User: What is the target, and where does the binder sit?

Expert: The target is an acetyltransferase, possibly a single domain of it. The site is a largely hydrophobic surface of strands and adjoining loops, with charged residues at its edges.

User: Here are the sequences, the binder being a 69-residue minibinder.

Target: MNEIEKMLAGELYDANYNSELTKKRLKAKELCKKYNDCDVRDSDTKKAILEQLFGKKIDILEIEPNFYCDYGFNISLGKNFYANHNLVILDANKVEFGDNVFIGPNCGFYTAGHPLDYVSRNKGLEYAKPIKIGNNVWIGGNVCVLPGVTIGDNVVIGAGSVVRKDIPANCLVAGNPGKIIKRL

Starting binder: SLSPEEKAEEIEELKSQLREAAENGSMRKQIADVFIEFLDQLLDSDLDFTKEELRIIGDAIFSFSRRKS

In silico complex, binder last:
């Protein structure tokens, strides 16, 4: 398998010295910079930049600047998606959002991880596990979602939480680590 | 768990703060309206809540709000 195939398969891959992956991340950085510097009132240009970055059409409410991601093309956004300032998506694997997802400021969705073995880590090897967010999900500010997490429909995540395990539908989650506080 | 009256009082206070945030521009009106609708669904439900659970919900809601300039 090539490095992109390894990355998407969740296997150890050369994230740091593969020229194709590095070129793709540089392109995403350029597009993120253009988006973040764009006149916030120029809705057409903002949408065009995001569609180029994601490689697909979008029907979102708004992504507040600044926005950052590693690749862009692994991100799928549902209808009426809203993200407050400083959203970071490390999309070395798929990060999928359903419809009506509202994300507070300073949130992160991190598919990327490093091996515990320092020899592999020092060679620049990484792995990435996908993240999937359902419909009607609302995430408070300063939340991070860790590699491989699936969040079901109708979930509220309290501000400041660290989500490291799958969350079933219809619940309120809070804390570090995130725990189910209430069924909704 | 809060009584139905206490639940209603806490939820109506959160809704009042949301209306104020939308009016003064600290939160986008479309977002505040989504949260008000959600709170109305909780109010209309048979679910009971503790004060702490509603506080967690409120903190998540108001993390979307900008502080006053």
């Amino acid at each position: 398998m090539n490095e992109i195939e390894k990355m998407l398969a969740g296997e150890l891959y050369d994230a740091n010295y593969n020229s194709e992956l590095t070129k793709k991340r540089l392109k995403a950085k350029e597009l993120c910079k253009k988006y973040n510097d764009c006149d916030v009132r120029d809705s057409d240009t903002k949408k065009a930049i995001l569609e180029q970055l994601f490689g697909k059409k979008i029907d979102i409410l708004e992504i507040e600047p600044n926005f950052y991601c590693d690749y862009g093309f692994n991100i799928s956004l549902g209808k009426n998606f809203y993200a407050n300032h400083n959203l970071v998506i490390l999309d070395a694997n798929k990060v999928e959002f359903g419809d009506n997802v509202f994300i507070g400021p300073n949130c992160g969705f991190y598919t990327a991880g490093h091996p515990l073995d320092y020899v592999s880590r020092n060679k620049g090897l990484e792995y990435a596990k996908p993240i999937k967010i359902g419909n009607n999900v609302w995430i408070g500010g300063n939340v991070c979602v860790l590699p491989g997490v699936t969040i079901g429909d109708n979930v509220v995540i309290g501000a400041g939480s660290v989500v490291r395990k799958d969350i079933p539908a219809n619940c309120l989650v809070a804390g570090n680590p995130g725990k189910i506080i209430k069924r909704l | 768990s809060l009584s139905p009256e206490e639940k209603a009082e806490e939820i109506e206070e959160l809704k009042s703060q949301l209306r104020e945030a939308a009016e003064n521009g600290s939160m986008r009106k479309q977002i505040a309206d989504v949260f008000i609708e959600f709170l109305d669904q909780l109010l209309d439900s048979d679910l009971d809540f503790t004060k702490e659970e509603l506080r967690i919900i409120g903190d998540a809601i108001f993390s979307f709000s900008r502080r006053k300039s």

How do they meet?

Expert: The binder's second and third helices lie across the target's Y82, F102, W138 and L172. Binder R28 forms a salt bridge with target E64, while binder D48 and E53 pair with target K182. All structures and binding changes here are computed predictions, with nothing measured in a lab.

User: Each round edits the best binder so far, the parent sequence. What do E53L and A60G do?

Expert: The pair ranks far worse and is dropped. In the parent sequence, E53 pairs with target K182 and A60 rests against target W138. Leucine cannot make that salt bridge, and glycine tends to loosen a helix. The variant has no reliable placement, so its contacts cannot confirm either explanation.

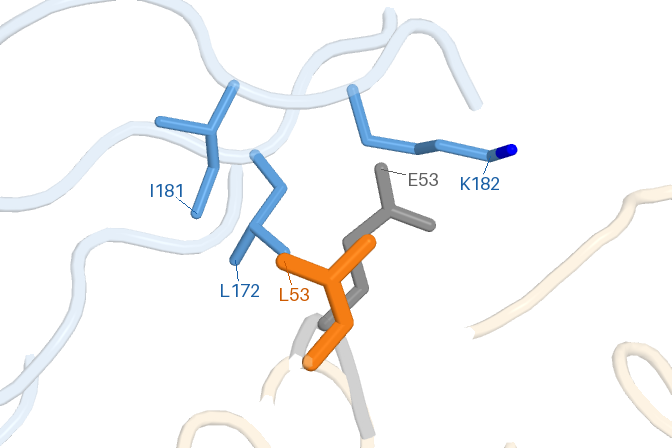
E53L beside target L172, I181 and K182, with the old side chain gray, the new one orange and target residues blue. The close-ups each come from a single predicted structure, whose polar contacts are dashed; the text counts only contacts that most of the models share.

User: What about R28L with F49Y?

Expert: The calculation strongly disfavors them, and the parent sequence stays. R28 loses the charge that pairs with target E64, and F49, which lies against target K182, gains a hydroxyl. Again the binder's position is too uncertain to tell which edit matters.

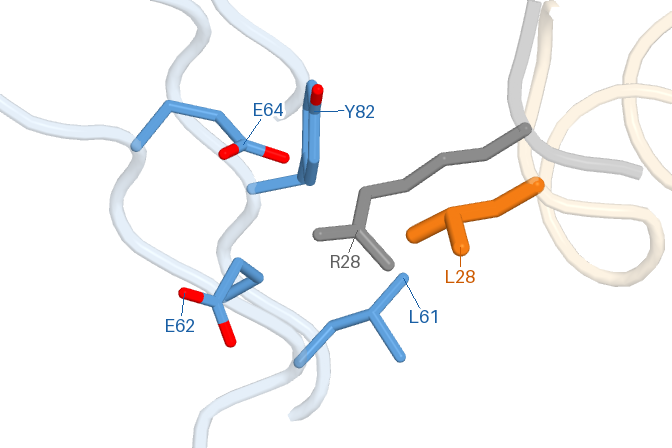
R28L with target L61, E62, E64 and Y82.

User: Next come A60V and F64M, both in the third helix.

Expert: Predicted binding is improved, and both enter the parent sequence. Where alanine meets only target W138, valine also reaches I139, G140, V156 and G158, plausibly filling spare room. M64 keeps the phenylalanine's contacts with target Y82, F102 and I103, though a backbone hydrogen bond to N84 goes. Binder I31, V34 and F35 gain contacts as I56, I61 and S63 lose some, so the fit shifts and neither edit can take sole credit.

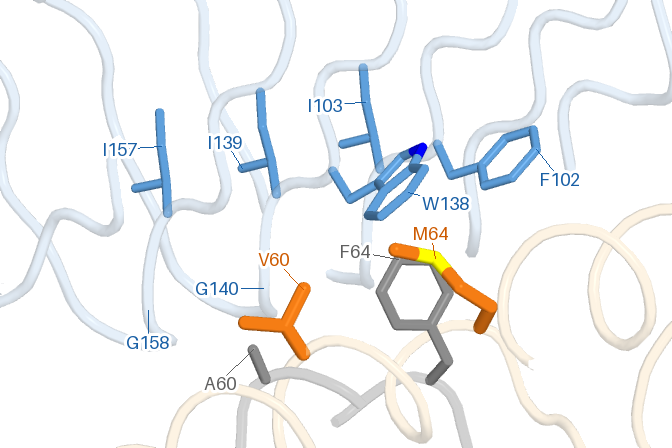
F64M and A60V with target F102, I103, W138, I139 and G140.

User: How do R28F and D44N fare?

Expert: They rank better and are carried forward. In the current parent sequence, R28 lies against target E62 and Y82 and forms a salt bridge with E62. Phenylalanine gives up the charge but keeps both neighbors, and its ring may suit the tyrosine. Binder position 44 has no lasting target contact either way, though its contribution cannot be excluded.

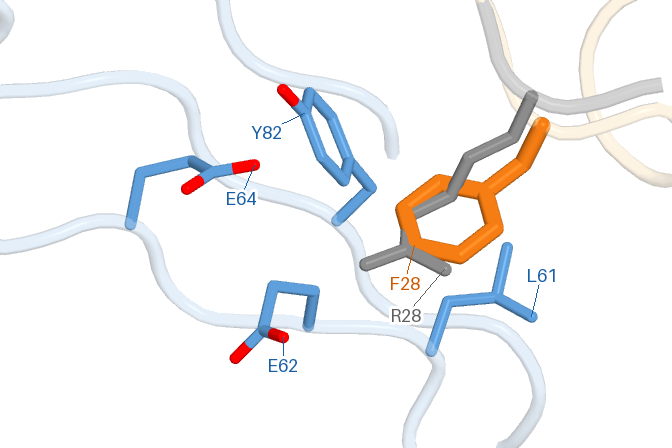
R28F near target L61, E62, E64 and Y82.

User: And F49D with M64F?

Expert: Predicted binding is greatly reduced, so neither is kept. D49 gains a salt bridge to target K182 but gives up the ring's nonpolar contact with K182 and L184, perhaps a poor trade near the already acidic binder D48 and E53. F64 touches more of the target than methionine does, adding W138 and I139, while binder V60 loses I139. Crowding is possible, but the two effects cannot be separated.

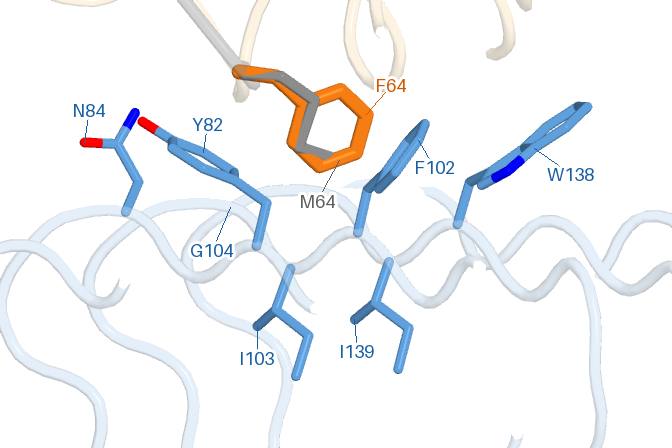
M64F among target Y82, F102, I103, W138 and I139.

User: What happens with F28V and F49M?

Expert: This pair is expected to hurt and is set aside. F28 sits against target E62 and Y82, whereas valine only grazes L61 and Y82. M49 just brushes target K182 and no longer reaches L184. Both edits trade a broad ring for less contact, which probably explains the decline.

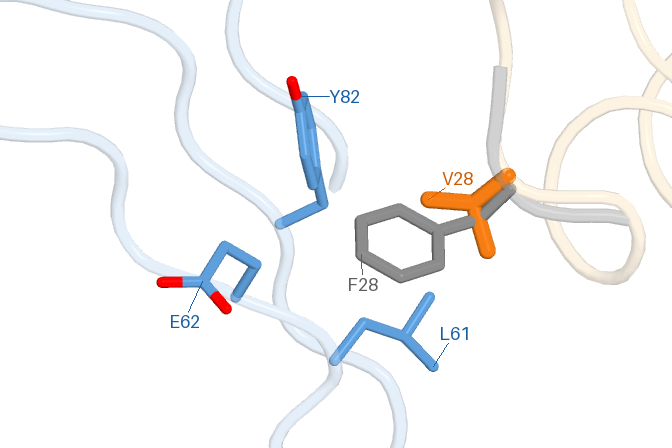
F28V beside target L61, E62 and Y82.

User: The next round has L42R and L47G.

Expert: It ranks far worse, leaving the parent sequence in place. Glycine removes the side chain with which L47 meets target L184. L42 makes no persistent target contact, but a charge there might disturb the binder's own fold. Both ideas are tentative, as no dependable complex is predicted.

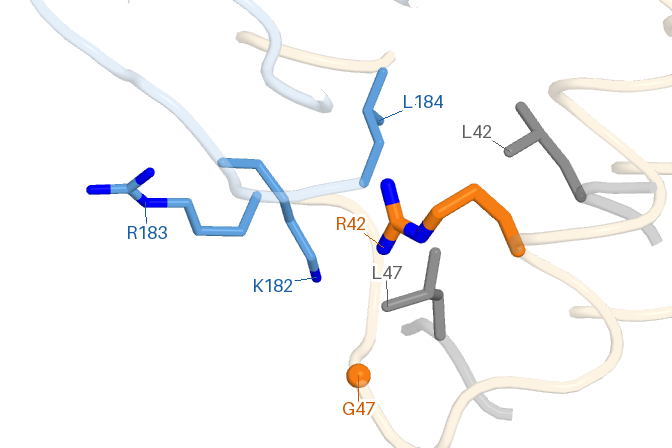
L42R and L47G with target K182, R183 and L184.

User: What about F28L plus F35K?

Expert: These are strongly disfavored and discarded. L28 loses the ring's contacts with target E62 and Y82. F35 lies against target F102 and W138, but lysine retains only W138, and binder V34 slips off that tryptophan. A charge amid these aromatic residues is probably costly, although this round alone cannot show it.

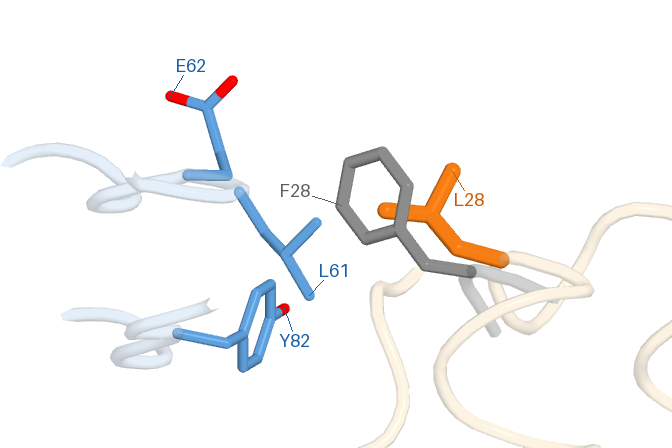
F28L with target L61, E62 and Y82.

User: Suppose F28L comes with D48E instead.

Expert: Predicted binding is essentially unchanged, and the parent sequence stays. Leucine holds on to target Y82 while losing E62. E48 keeps the aspartate's hydrogen bond to target K182, which involves backbone. Since F28L is tolerated here, F35K looks like the main cause of the previous drop.

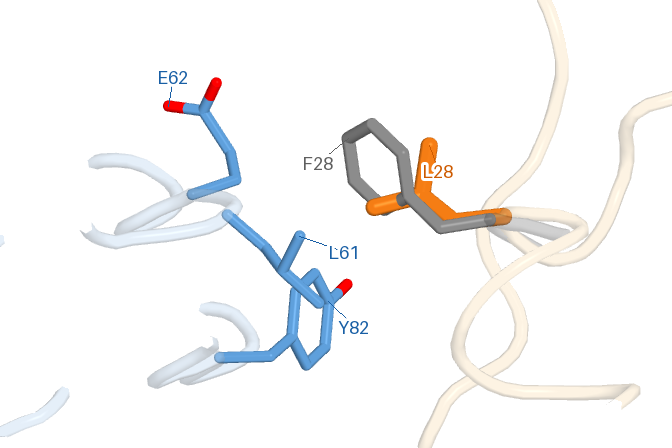
F28L near target L61, E62 and Y82.

User: How about F49Y and S65L?

Expert: The variant ranks worse and goes no further. Y49 still meets target K182 but loses L184, as does binder L47. Position 65 keeps its backbone hydrogen bond to target N84. The added hydroxyl may unsettle the binder's nonpolar loop, a reading consistent with the earlier F49Y variant, though neither isolates it.

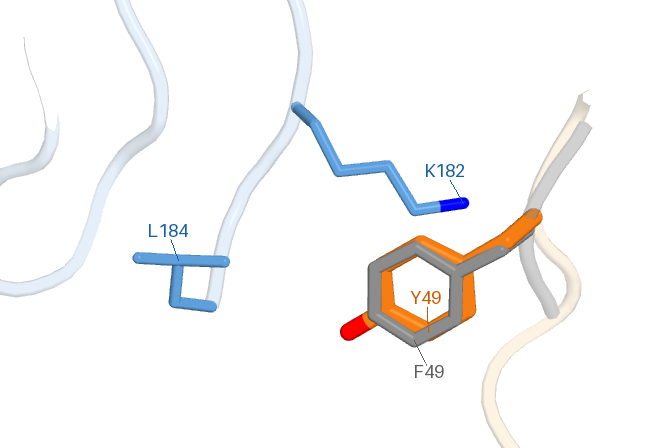
F49Y beside target K182 and L184.

User: And F28L together with V34T?

Expert: They rank about level with the parent sequence and are not adopted. L28 again keeps target Y82 without E62. Threonine, shaped much like valine, preserves the contacts with target F102 and W138, and binder Q30 gains a hydrogen bond to target N80. A small polar group seems acceptable at 34.

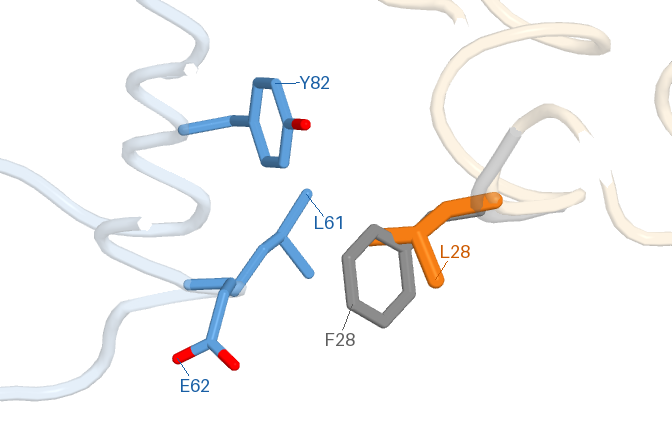
F28L alongside target L61, E62 and Y82.

User: What do F38Y and L42E do?

Expert: Predicted binding is reduced, so both are dropped. F38 spans target W138 and L184, but tyrosine keeps only W138, and binder F49 also loses L184. Position 42 stays off the target. The hydroxyl may disrupt the nonpolar cluster around target L184, or the glutamate may destabilize the binder's helices.

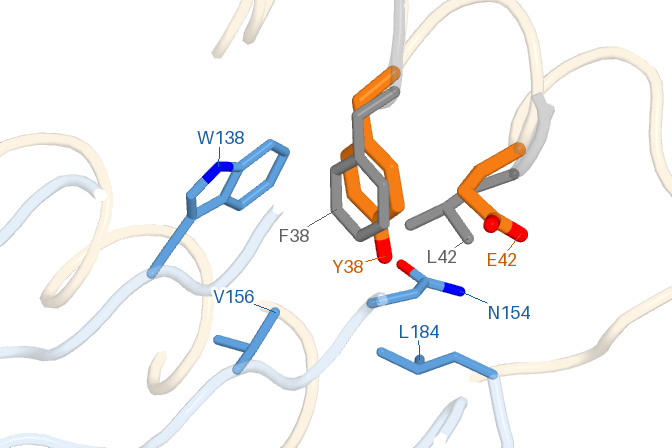
F38Y and L42E with target W138, N154, V156 and L184.

User: Next are I61M and R67P.

Expert: The calculation favors them, and they join the parent sequence. Binder I61 has no consistent target contact, while the longer methionine just reaches target W138. Position 67 stays clear of the target as arginine or proline, and binder F28 gains target L61. These small changes do not clearly explain the improvement.

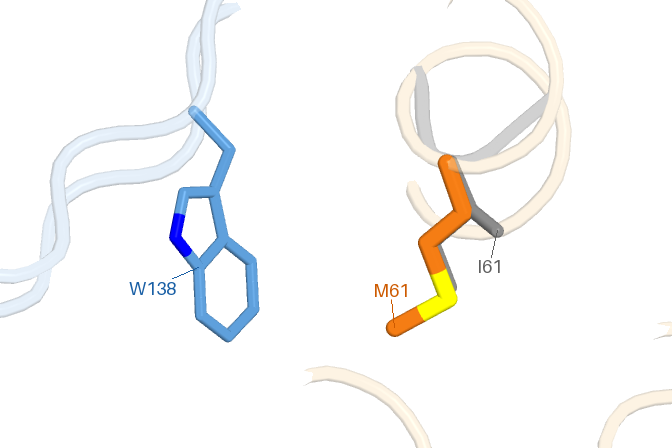
I61M next to target W138.

User: What about V60A with R66I?

Expert: They are expected to hurt, and the parent sequence is retained. Valine's broad contact from target W138 to G158 shrinks to faint touches on G140, V156 and I157. I66 loses the arginine's salt bridge with target E64 and only skims that area. Binder S63 gains a hydrogen bond to the backbone of target G141, apparently too little to offset these losses.

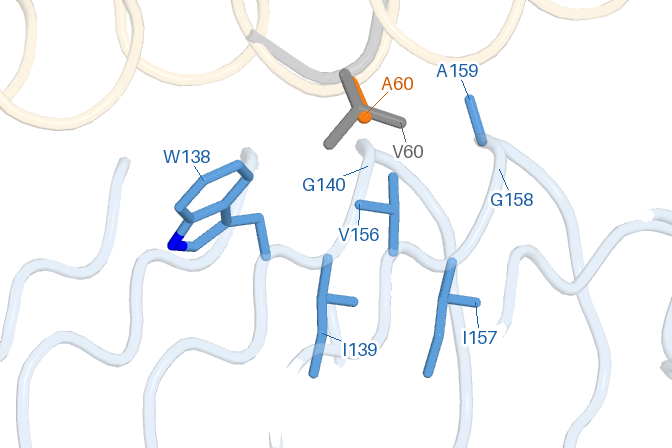
V60A with target W138, I139, G140, V156, I157 and G158.

User: How do F28Y and D48N compare?

Expert: The ranking is about the same, so neither carries forward. Tyrosine preserves the ring's contacts with target L61, E62 and Y82. N48 loses the aspartate's salt bridge to target K182 but keeps the backbone hydrogen bond, suggesting that this charge is dispensable.

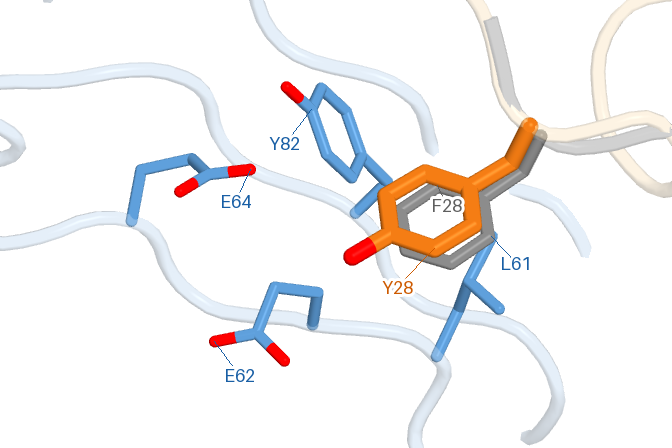
F28Y near target L61, E62, E64 and Y82.

User: And R55Q with S65V?

Expert: The calculation is roughly indifferent, and the parent sequence stands. Position 55 has no stable target contact before or after. V65 keeps the serine's backbone hydrogen bond to target N84, so the side chain there appears to matter little.

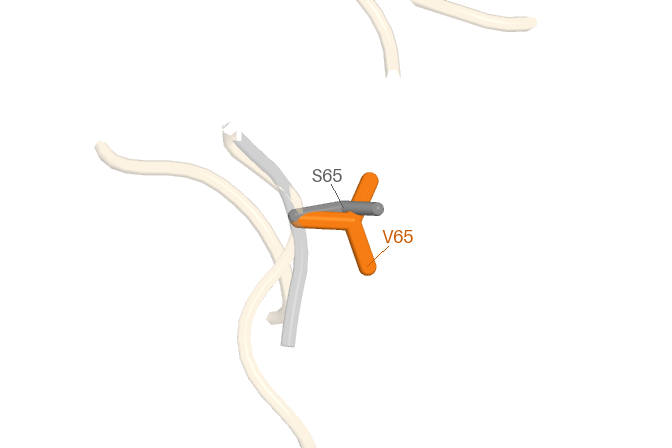
S65V, with no target residue close enough to be drawn.

User: What happens with L47F and E53Q?

Expert: They rank worse and are not kept. F47 meets target L184 as leucine does. Q53 still lies against target L172 and K182, but swaps the salt bridge for a hydrogen bond to the backbone of target I181. Binder Q30, F38 and V60 also lose contacts. The missing charge may be responsible, or the larger ring may displace the binder.

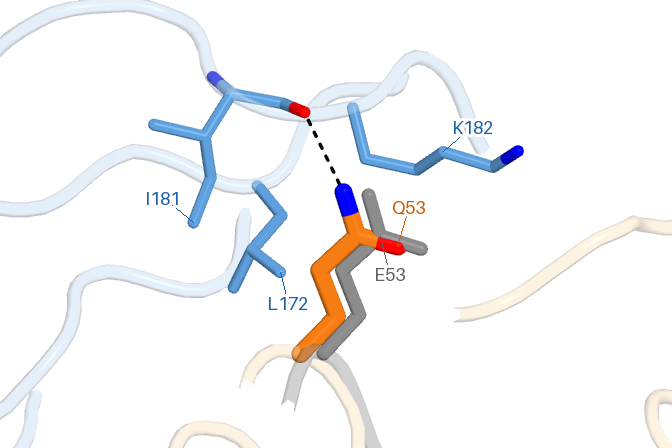
E53Q beside target L172, I181 and K182.

User: Which design comes out best overall?

Expert: The one carrying R28F, D44N, A60V, I61M, F64M and R67P. It ranks far better than the start and has a confidently predicted interface.

Final binder: SLSPEEKAEEIEELKSQLREAAENGSMFKQIADVFIEFLDQLLNSDLDFTKEELRIIGDVMFSMSRPKS

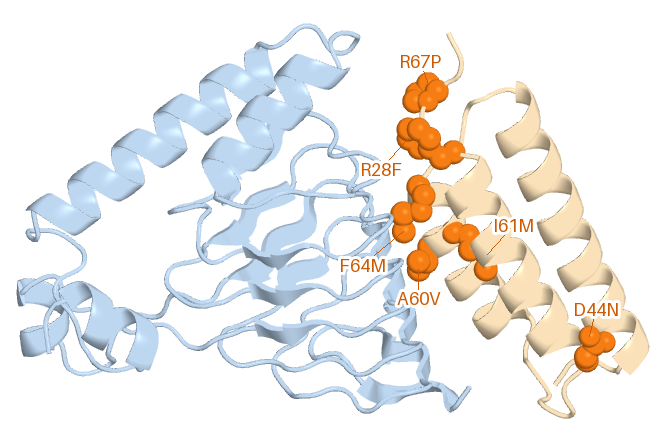
The whole final complex, with the target pale blue, the binder pale orange and side chains that differ from the start as orange spheres.

User: What does this target want from a binder?

Expert: The predictions favor a nonpolar center, with the caveat that every edit comes in a pair. Binder I31, V34, F35 and F38 cover target Y82, F102 and W138, and threonine is tolerated at 34. The preferred third helix has valine at 60, beside target W138 and V156, and methionine at 64, against target F102 and I103.

At one edge, binder position 28 suits phenylalanine, tyrosine or leucine against target Y82, and R66 pairs with target E64. At the other, binder L47 and F49 cover target L184, while E53 supplies a negative charge for target K182. Binder positions 48 and 65 bond through backbone and appear more permissive.

The calculation disfavors variants that put a charge at binder position 35 or 42, add a hydroxyl at 38, replace F49, shrink 47 or 60, or remove the charge at 53 or 66. Extra contacts or a new salt bridge are not expected to be enough if the nonpolar fit suffers.